Editing a minibinder against HrcA

The target is the bacterial heat-inducible transcription repressor HrcA.

Target sequence: MSATEKRRYEVLRAIVADYIASQEPVGSKSLLERHKLNVSSATIRNDMSVLESDGFIVQEHASSGRVPTERGYRLFVDSIHDIKPLSLAERRAILGFLEGGVDLEDVLRRSVQLLSQLTHQAAVVQLPTLKTARVKHCEVVPLSPMRLLLVLITDTGRVDQRNVELEEPLAAEEVNVLRDLLNGALGEKTLTAASDALEELAQQAPTDIRDAMRRCCDVLVNTLVDQPSDRLILAGTSNLTRLSRETSASLPMVLEALEEQVVMLKLLSNVTDLDQVRVHIGGENEDIELRSATVITTGYGSQGSALGGLGVVGPTYMDYSGTISKVSAVAKYVGRVLAGE

Starting binder sequence: GVEEFLEFLDELEEEFTEEMERVFEEHFENPKIFIMFFRVFVKYIRRGIKRLLALRDEEPEEYERLIDLFQEFVRRLFRIFRRFYRRWKRRLQ

All structures and outcomes here are computed predictions, and none is a laboratory measurement.

Problem 1. The starting binder is the first parent sequence. How does it respond to I35D+F78R, in helices 2 and 3 respectively?

Solution. The modelled interface deteriorates sharply. Binder Ile35 has no steady contact, whereas Phe78 rests against target Gly157, Arg158 and Val159. The variant has no reliable pose, so neither edit can be singled out.

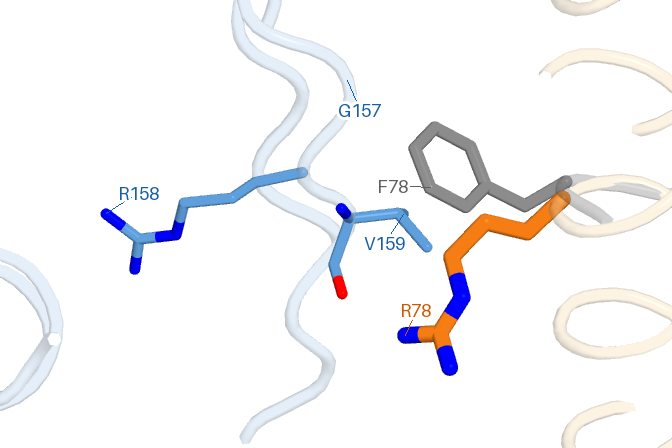
F78R on the parent's pose, with the old side chain gray, the new one orange and target Gly157, Arg158 and Val159 blue. In every panel, a dashed line is a polar contact in that particular model; the discussion ignores those that don't recur across predictions.

Problem 2. What does F34Y+F78R do?

Solution. Predicted binding is greatly reduced. In the parent sequence, Phe34 of helix 2 lies against target Lys136, but the variant cannot be placed with confidence. Suspicion falls on F78R, shared by both trials, though it is not tested alone.

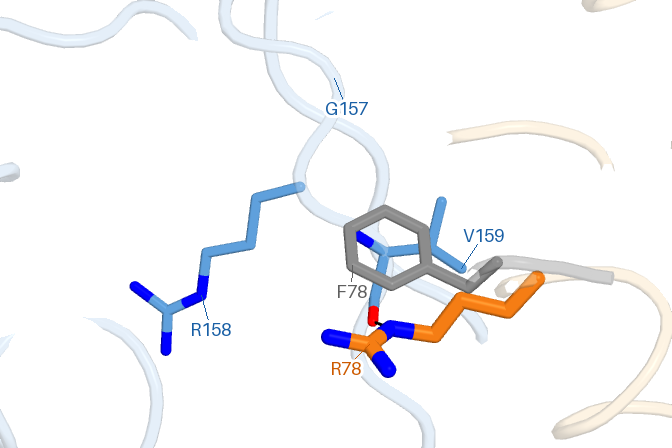
F78R beside target Gly157, Arg158 and Val159.

Problem 3. How does I35D+F38I, both in helix 2, fare?

Solution. The modelled interaction gets much stronger, and this becomes the parent sequence. Binder Asp35 adds a salt bridge to target Lys136, while Ile38 keeps the phenylalanine's contacts with target Lys136, His137 and Ile153. The pose shifts, trading some contacts and bringing binder Phe41 onto target Val159. Charge pairing and a smaller hydrophobic side chain may both help.

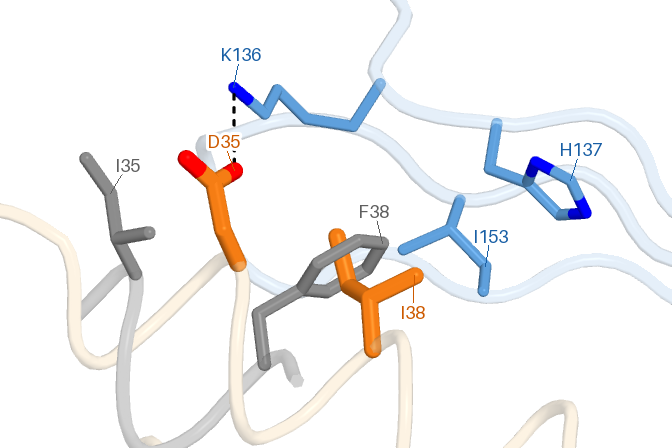
I35D+F38I with target Lys136, His137 and Ile153.

Problem 4. What follows from Q71T+V74S in helix 3?

Solution. The variant is a far poorer predicted binder. Binder Gln71 hydrogen bonds to target Asn163, whereas the shorter Thr71 only grazes target Gln161. Binder Ser74 replaces valine's packing against that glutamine with a hydrogen bond. The pose moves and hydrophobic contacts with target Val159 and Leu143 are lost, which the new bond apparently cannot offset.

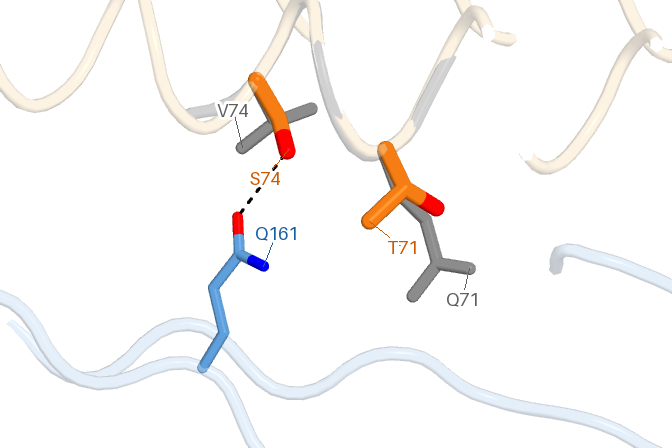
Q71T+V74S near target Gln161, with the parent overlaid on the new pose.

Problem 5. What is the effect of V42W+E64Y, in helices 2 and 3?

Solution. Predicted binding falls steeply, leaving no dependable pose. In the parent sequence, Val42 sits against target His137 and Glu139, and Glu64 pairs with target Arg147. Tryptophan may be too bulky, and tyrosine cannot form the salt bridge.

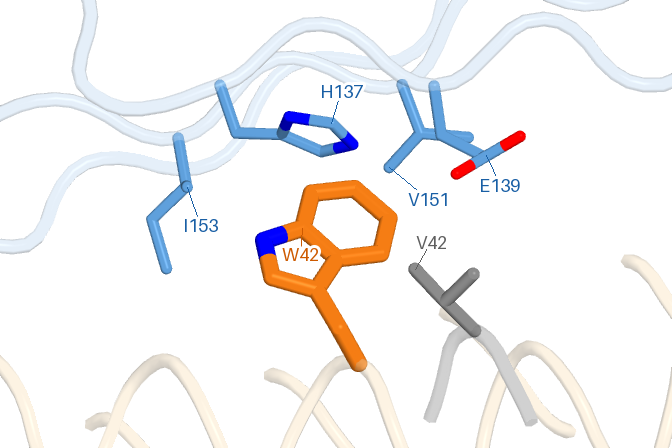
V42W among target His137, Glu139, Val151 and Ile153.

Problem 6. Does F34H+Y85E, in helices 2 and 3, help or hurt?

Solution. The modelled interaction gets weaker. Binder Phe34 covers target Lys136 and Asp155, and binder Tyr85 covers target Thr156 and Gly157. Neither replacement holds a steady contact, and the binder shifts. Losing both aromatic contacts around one target loop is a plausible cause.

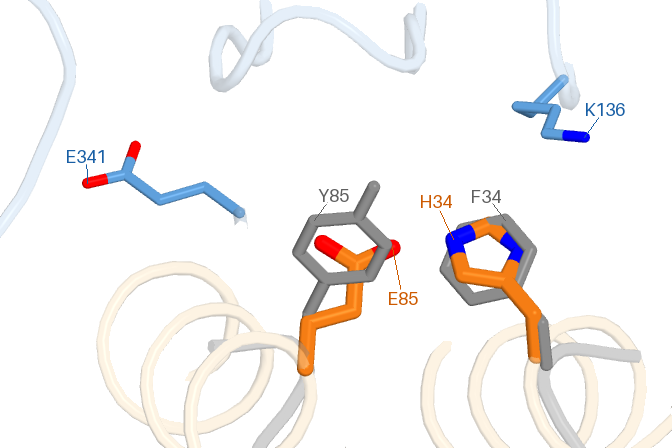
F34H+Y85E with target Lys136 and Glu341, the parent overlaid on the new pose.

Problem 7. How does D35Y+F78V compare with the parent sequence?

Solution. Predicted binding is improved, and both edits are carried forward. Binder Tyr35 gives up the salt bridge to target Lys136 and finds no steady partner. Binder Val78 meets target Val159, as phenylalanine does. These contacts do not explain the gain.

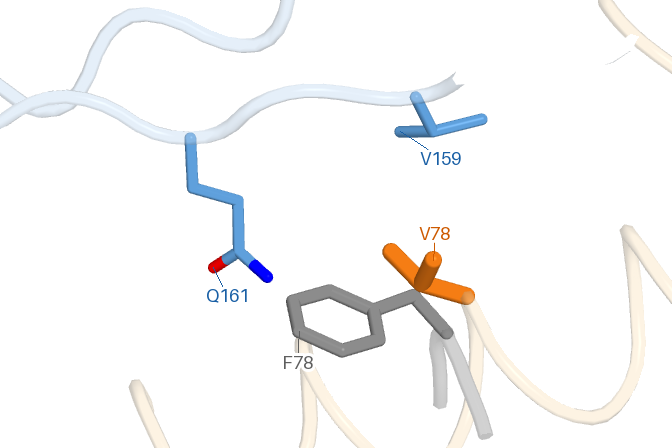
F78V beside target Val159 and Gln161.

Problem 8. What happens with I67D+V78Q in helix 3?

Solution. The modelled interface deteriorates badly, and no trustworthy pose emerges. Binder Ile67 and Val78 contact target Leu143 and Val159 respectively in the parent sequence. A short, charged aspartate facing leucine is probably costly, though the glutamine may contribute.

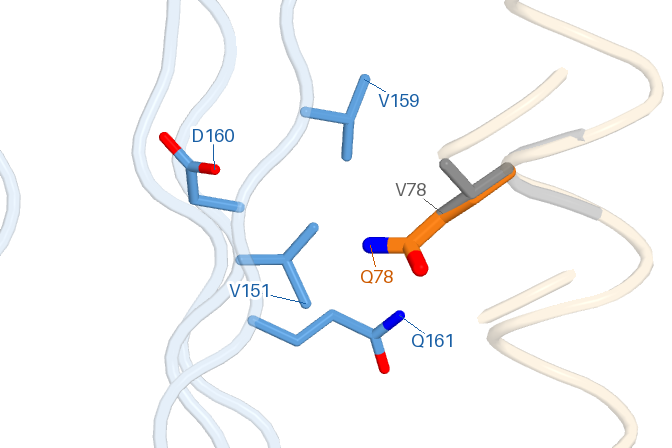
V78Q on the parent's pose, near target Val151, Val159, Asp160 and Gln161.

Problem 9. What does the helix 3 pair Y63F+R75E do?

Solution. It makes a much poorer predicted binder. Binder Tyr63 hydrogen bonds to the backbone of target Leu143, while Phe63, lacking the hydroxyl, only brushes target Leu143 and Ser144. Binder position 75 hardly reaches target Gln161 with either residue. The lost bond is the likelier cause, although the charge reversal could also matter.

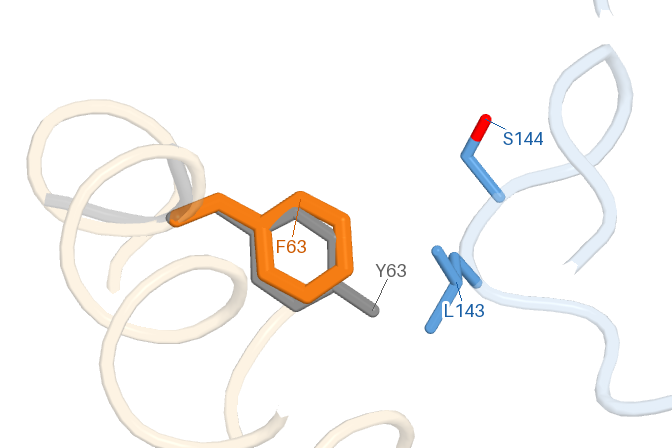
Y63F by target Leu143 and Ser144, with the parent overlaid on the new pose.

Problem 10. How does R56E+V78R, in helices 2 and 3, turn out?

Solution. Predicted binding is essentially unchanged, and the parent sequence stays. Binder Arg56 leans on target Pro145, which Glu56 only skims. Binder Arg78 still packs against target Val159, perhaps through its hydrocarbon stem. The effect of arginine here thus seems to depend on the surrounding sequence.

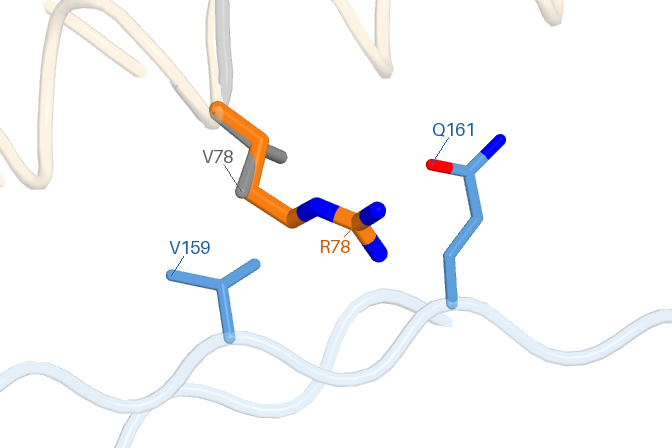
V78R near target Val159 and Gln161, with the parent overlaid on the new pose.

Problem 11. What comes of R82E+Y85Q, late in helix 3?

Solution. The modelled interaction gets much weaker. Binder Glu82 gains a hydrogen bond to the backbone of target Val159, where arginine makes only glancing contact. However, binder Gln85 loses tyrosine's packing and its hydrogen bonds to the backbone of target Asp155 and Thr156. Either that loss or the reversed charge could be responsible.

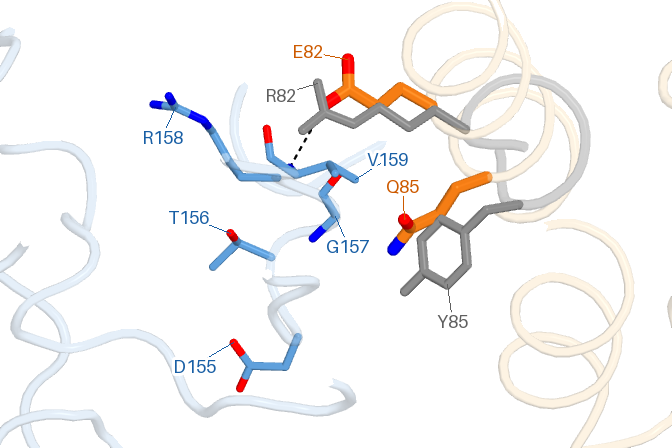
R82E+Y85Q along target Asp155 through Val159.

Problem 12. Where does L52V+V78Y, in helices 2 and 3, rank?

Solution. Predicted binding is sharply reduced. Binder Val52 loses leucine's faint touch on target Leu143, and binder Tyr78 stays against target Val159. Elsewhere, contacts with target Val151, Pro145 and Leu143 disappear, suggesting that the pair disturbs the wider fit.

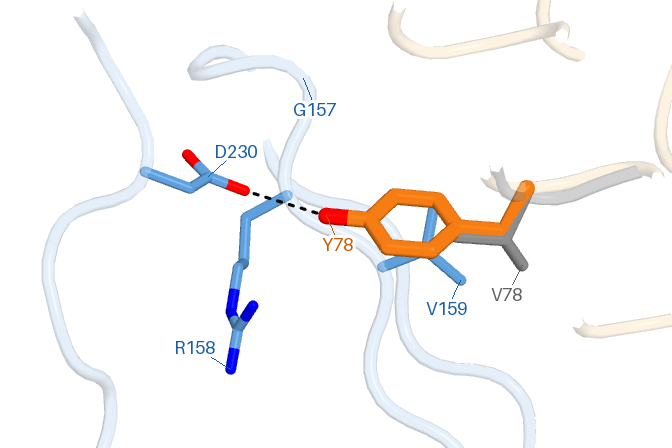
V78Y with target Gly157, Arg158, Val159 and Asp230, the parent overlaid on the new pose.

Problem 13. How does the binder respond to V74H+Y85T?

Solution. Its modelled interface deteriorates severely, and its placement becomes uncertain. In the parent sequence, Val74 fits against target Leu149 and Gln161, where a larger, polar histidine may fit poorly. Threonine probably also lacks the reach of binder Tyr85 toward the target's Asp155 loop.

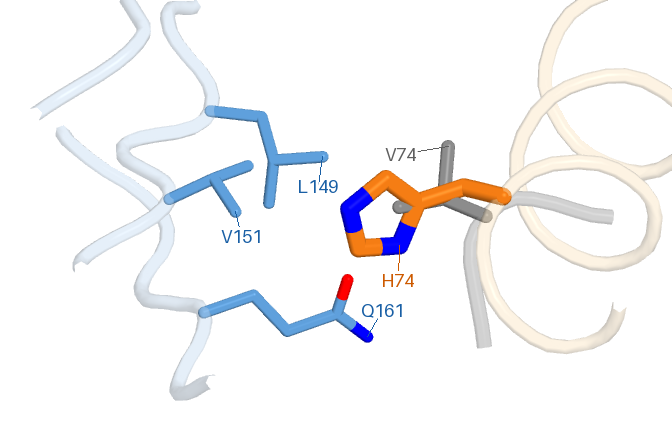
V74H among target Leu149, Val151 and Gln161.

Problem 14. What results from I67E+R82F in helix 3?

Solution. This is a poorer predicted binder. Binder Glu67 retains isoleucine's contact with target Leu143 and pairs with target Arg147, but binder Glu64 loses its own bridge to that arginine. Binder Phe82 settles against target Asp103. Binder Gln71 and Val74 lose contacts with target leucines, so the trial seems to exchange salt bridges while sacrificing packing.

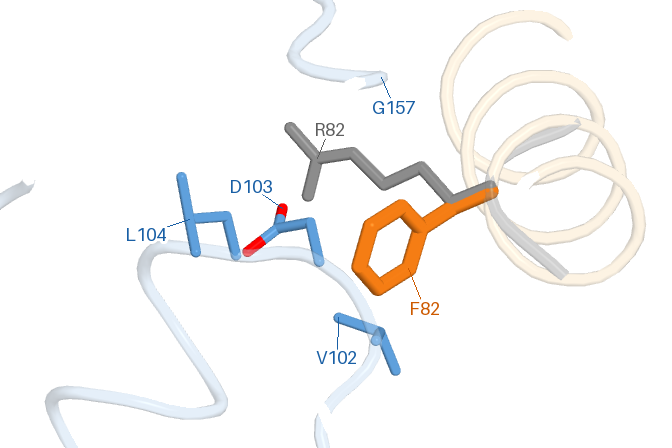
R82F near target Val102, Asp103, Leu104 and Gly157, with the parent overlaid on the new pose.

Problem 15. What does Y35D+I49N in helix 2 do?

Solution. The modelled interface improves, making this the parent sequence. Binder Asp35 restores the salt bridge to target Lys136. Binder Ile49 lies across target Val141, Pro142 and Leu143; Asn49 keeps the valine contact, and its amide hydrogen bonds to the proline's backbone. Binder Leu53 also reaches that proline. Either new polar contact could underlie the gain.

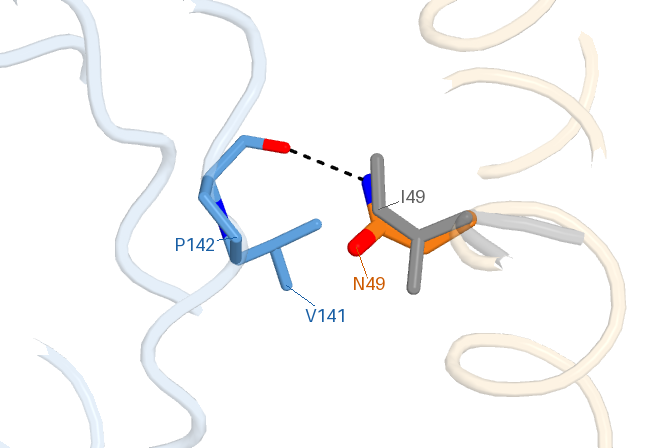
I49N beside target Val141 and Pro142, with the parent overlaid on the new pose.

Problem 16. How does E64K+R79V in helix 3 fare?

Solution. Predicted binding stays about level, and the edits are not kept. Binder Glu64 bridges to target Arg147, and binder Arg79 to target Glu256 and Glu260, while neither replacement has a steady partner. These salt bridges appear dispensable, perhaps because water competes for the charges.

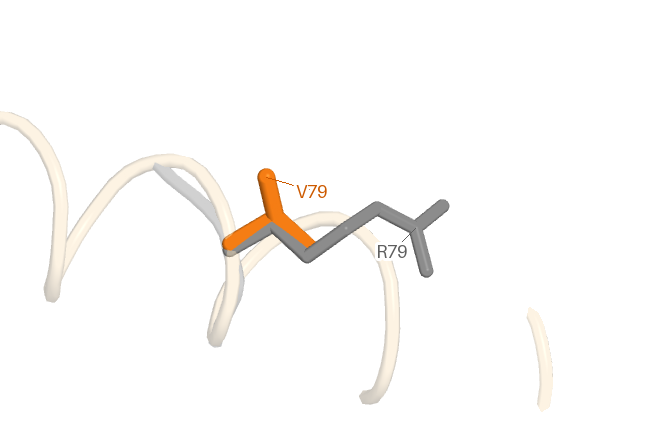
R79V with the parent overlaid on the new pose and no target residue close enough to draw.

Problem 17. What is the effect of F34Y+Y85A?

Solution. The modelled interaction is about as strong as before, so the parent sequence stands. Binder Ala85 loses tyrosine's hold on target Thr156 and Gly157. Binder Tyr34 keeps phenylalanine's packing and adds hydrogen bonds to the backbone of target Thr154 and Gly157, possibly compensating at the same loop.

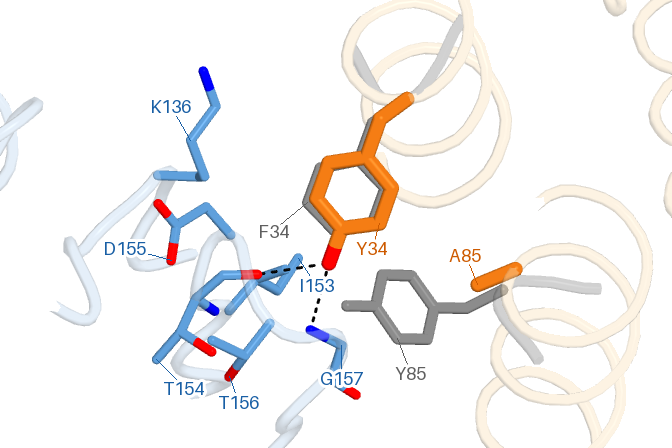
F34Y+Y85A around target Lys136 and Ile153 through Gly157.

The best design comes from trial 15 and carries I35D+F38I+I49N+F78V relative to the start. It is a far better predicted binder than the start, with a confidently modelled interface.

Final sequence: GVEEFLEFLDELEEEFTEEMERVFEEHFENPKIFDMFIRVFVKYIRRGNKRLLALRDEEPEEYERLIDLFQEFVRRLVRIFRRFYRRWKRRLQ

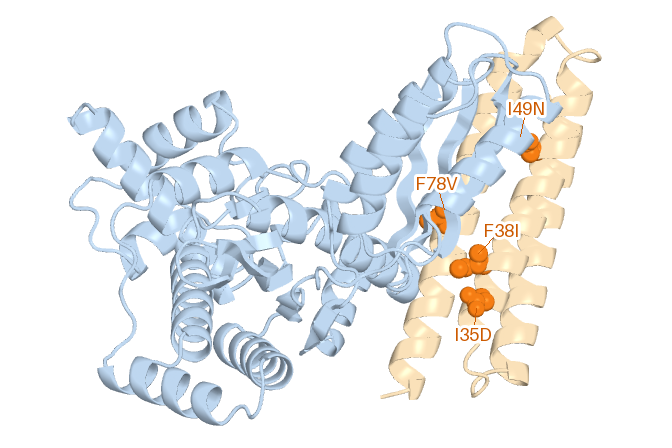
The final complex, with the target pale blue, the binder pale orange and side chains that differ from the start as orange spheres.

Against HrcA, the predictions favor two helices laying hydrophobic side chains across the target's strands. Binder Ile38, Phe41, Val78 and Phe81 cover the patch around target Ile153 and Val159, while binder Ile45, Ile67, Phe70 and Val74 cover target Val141, Leu143 and Leu149. Modestly sized, branched side chains suit binder positions 38 and 78.

Around this core, the favored design has Asp35 facing target Lys136, Asn49 and Tyr63 bonding to the target backbone, and Gln71 reaching target Asn163. An aromatic residue at binder position 34 or 85 appears useful for holding the target's Asp155 loop. The salt bridges from binder positions 64 and 79 seem to matter less.

The predictions argue against acidic residues at binder position 67, polar ones at 74, tryptophan at 42, shortening Gln71 and removing the hydroxyl of Tyr63. Because every trial pairs two edits, each of these preferences remains an inference.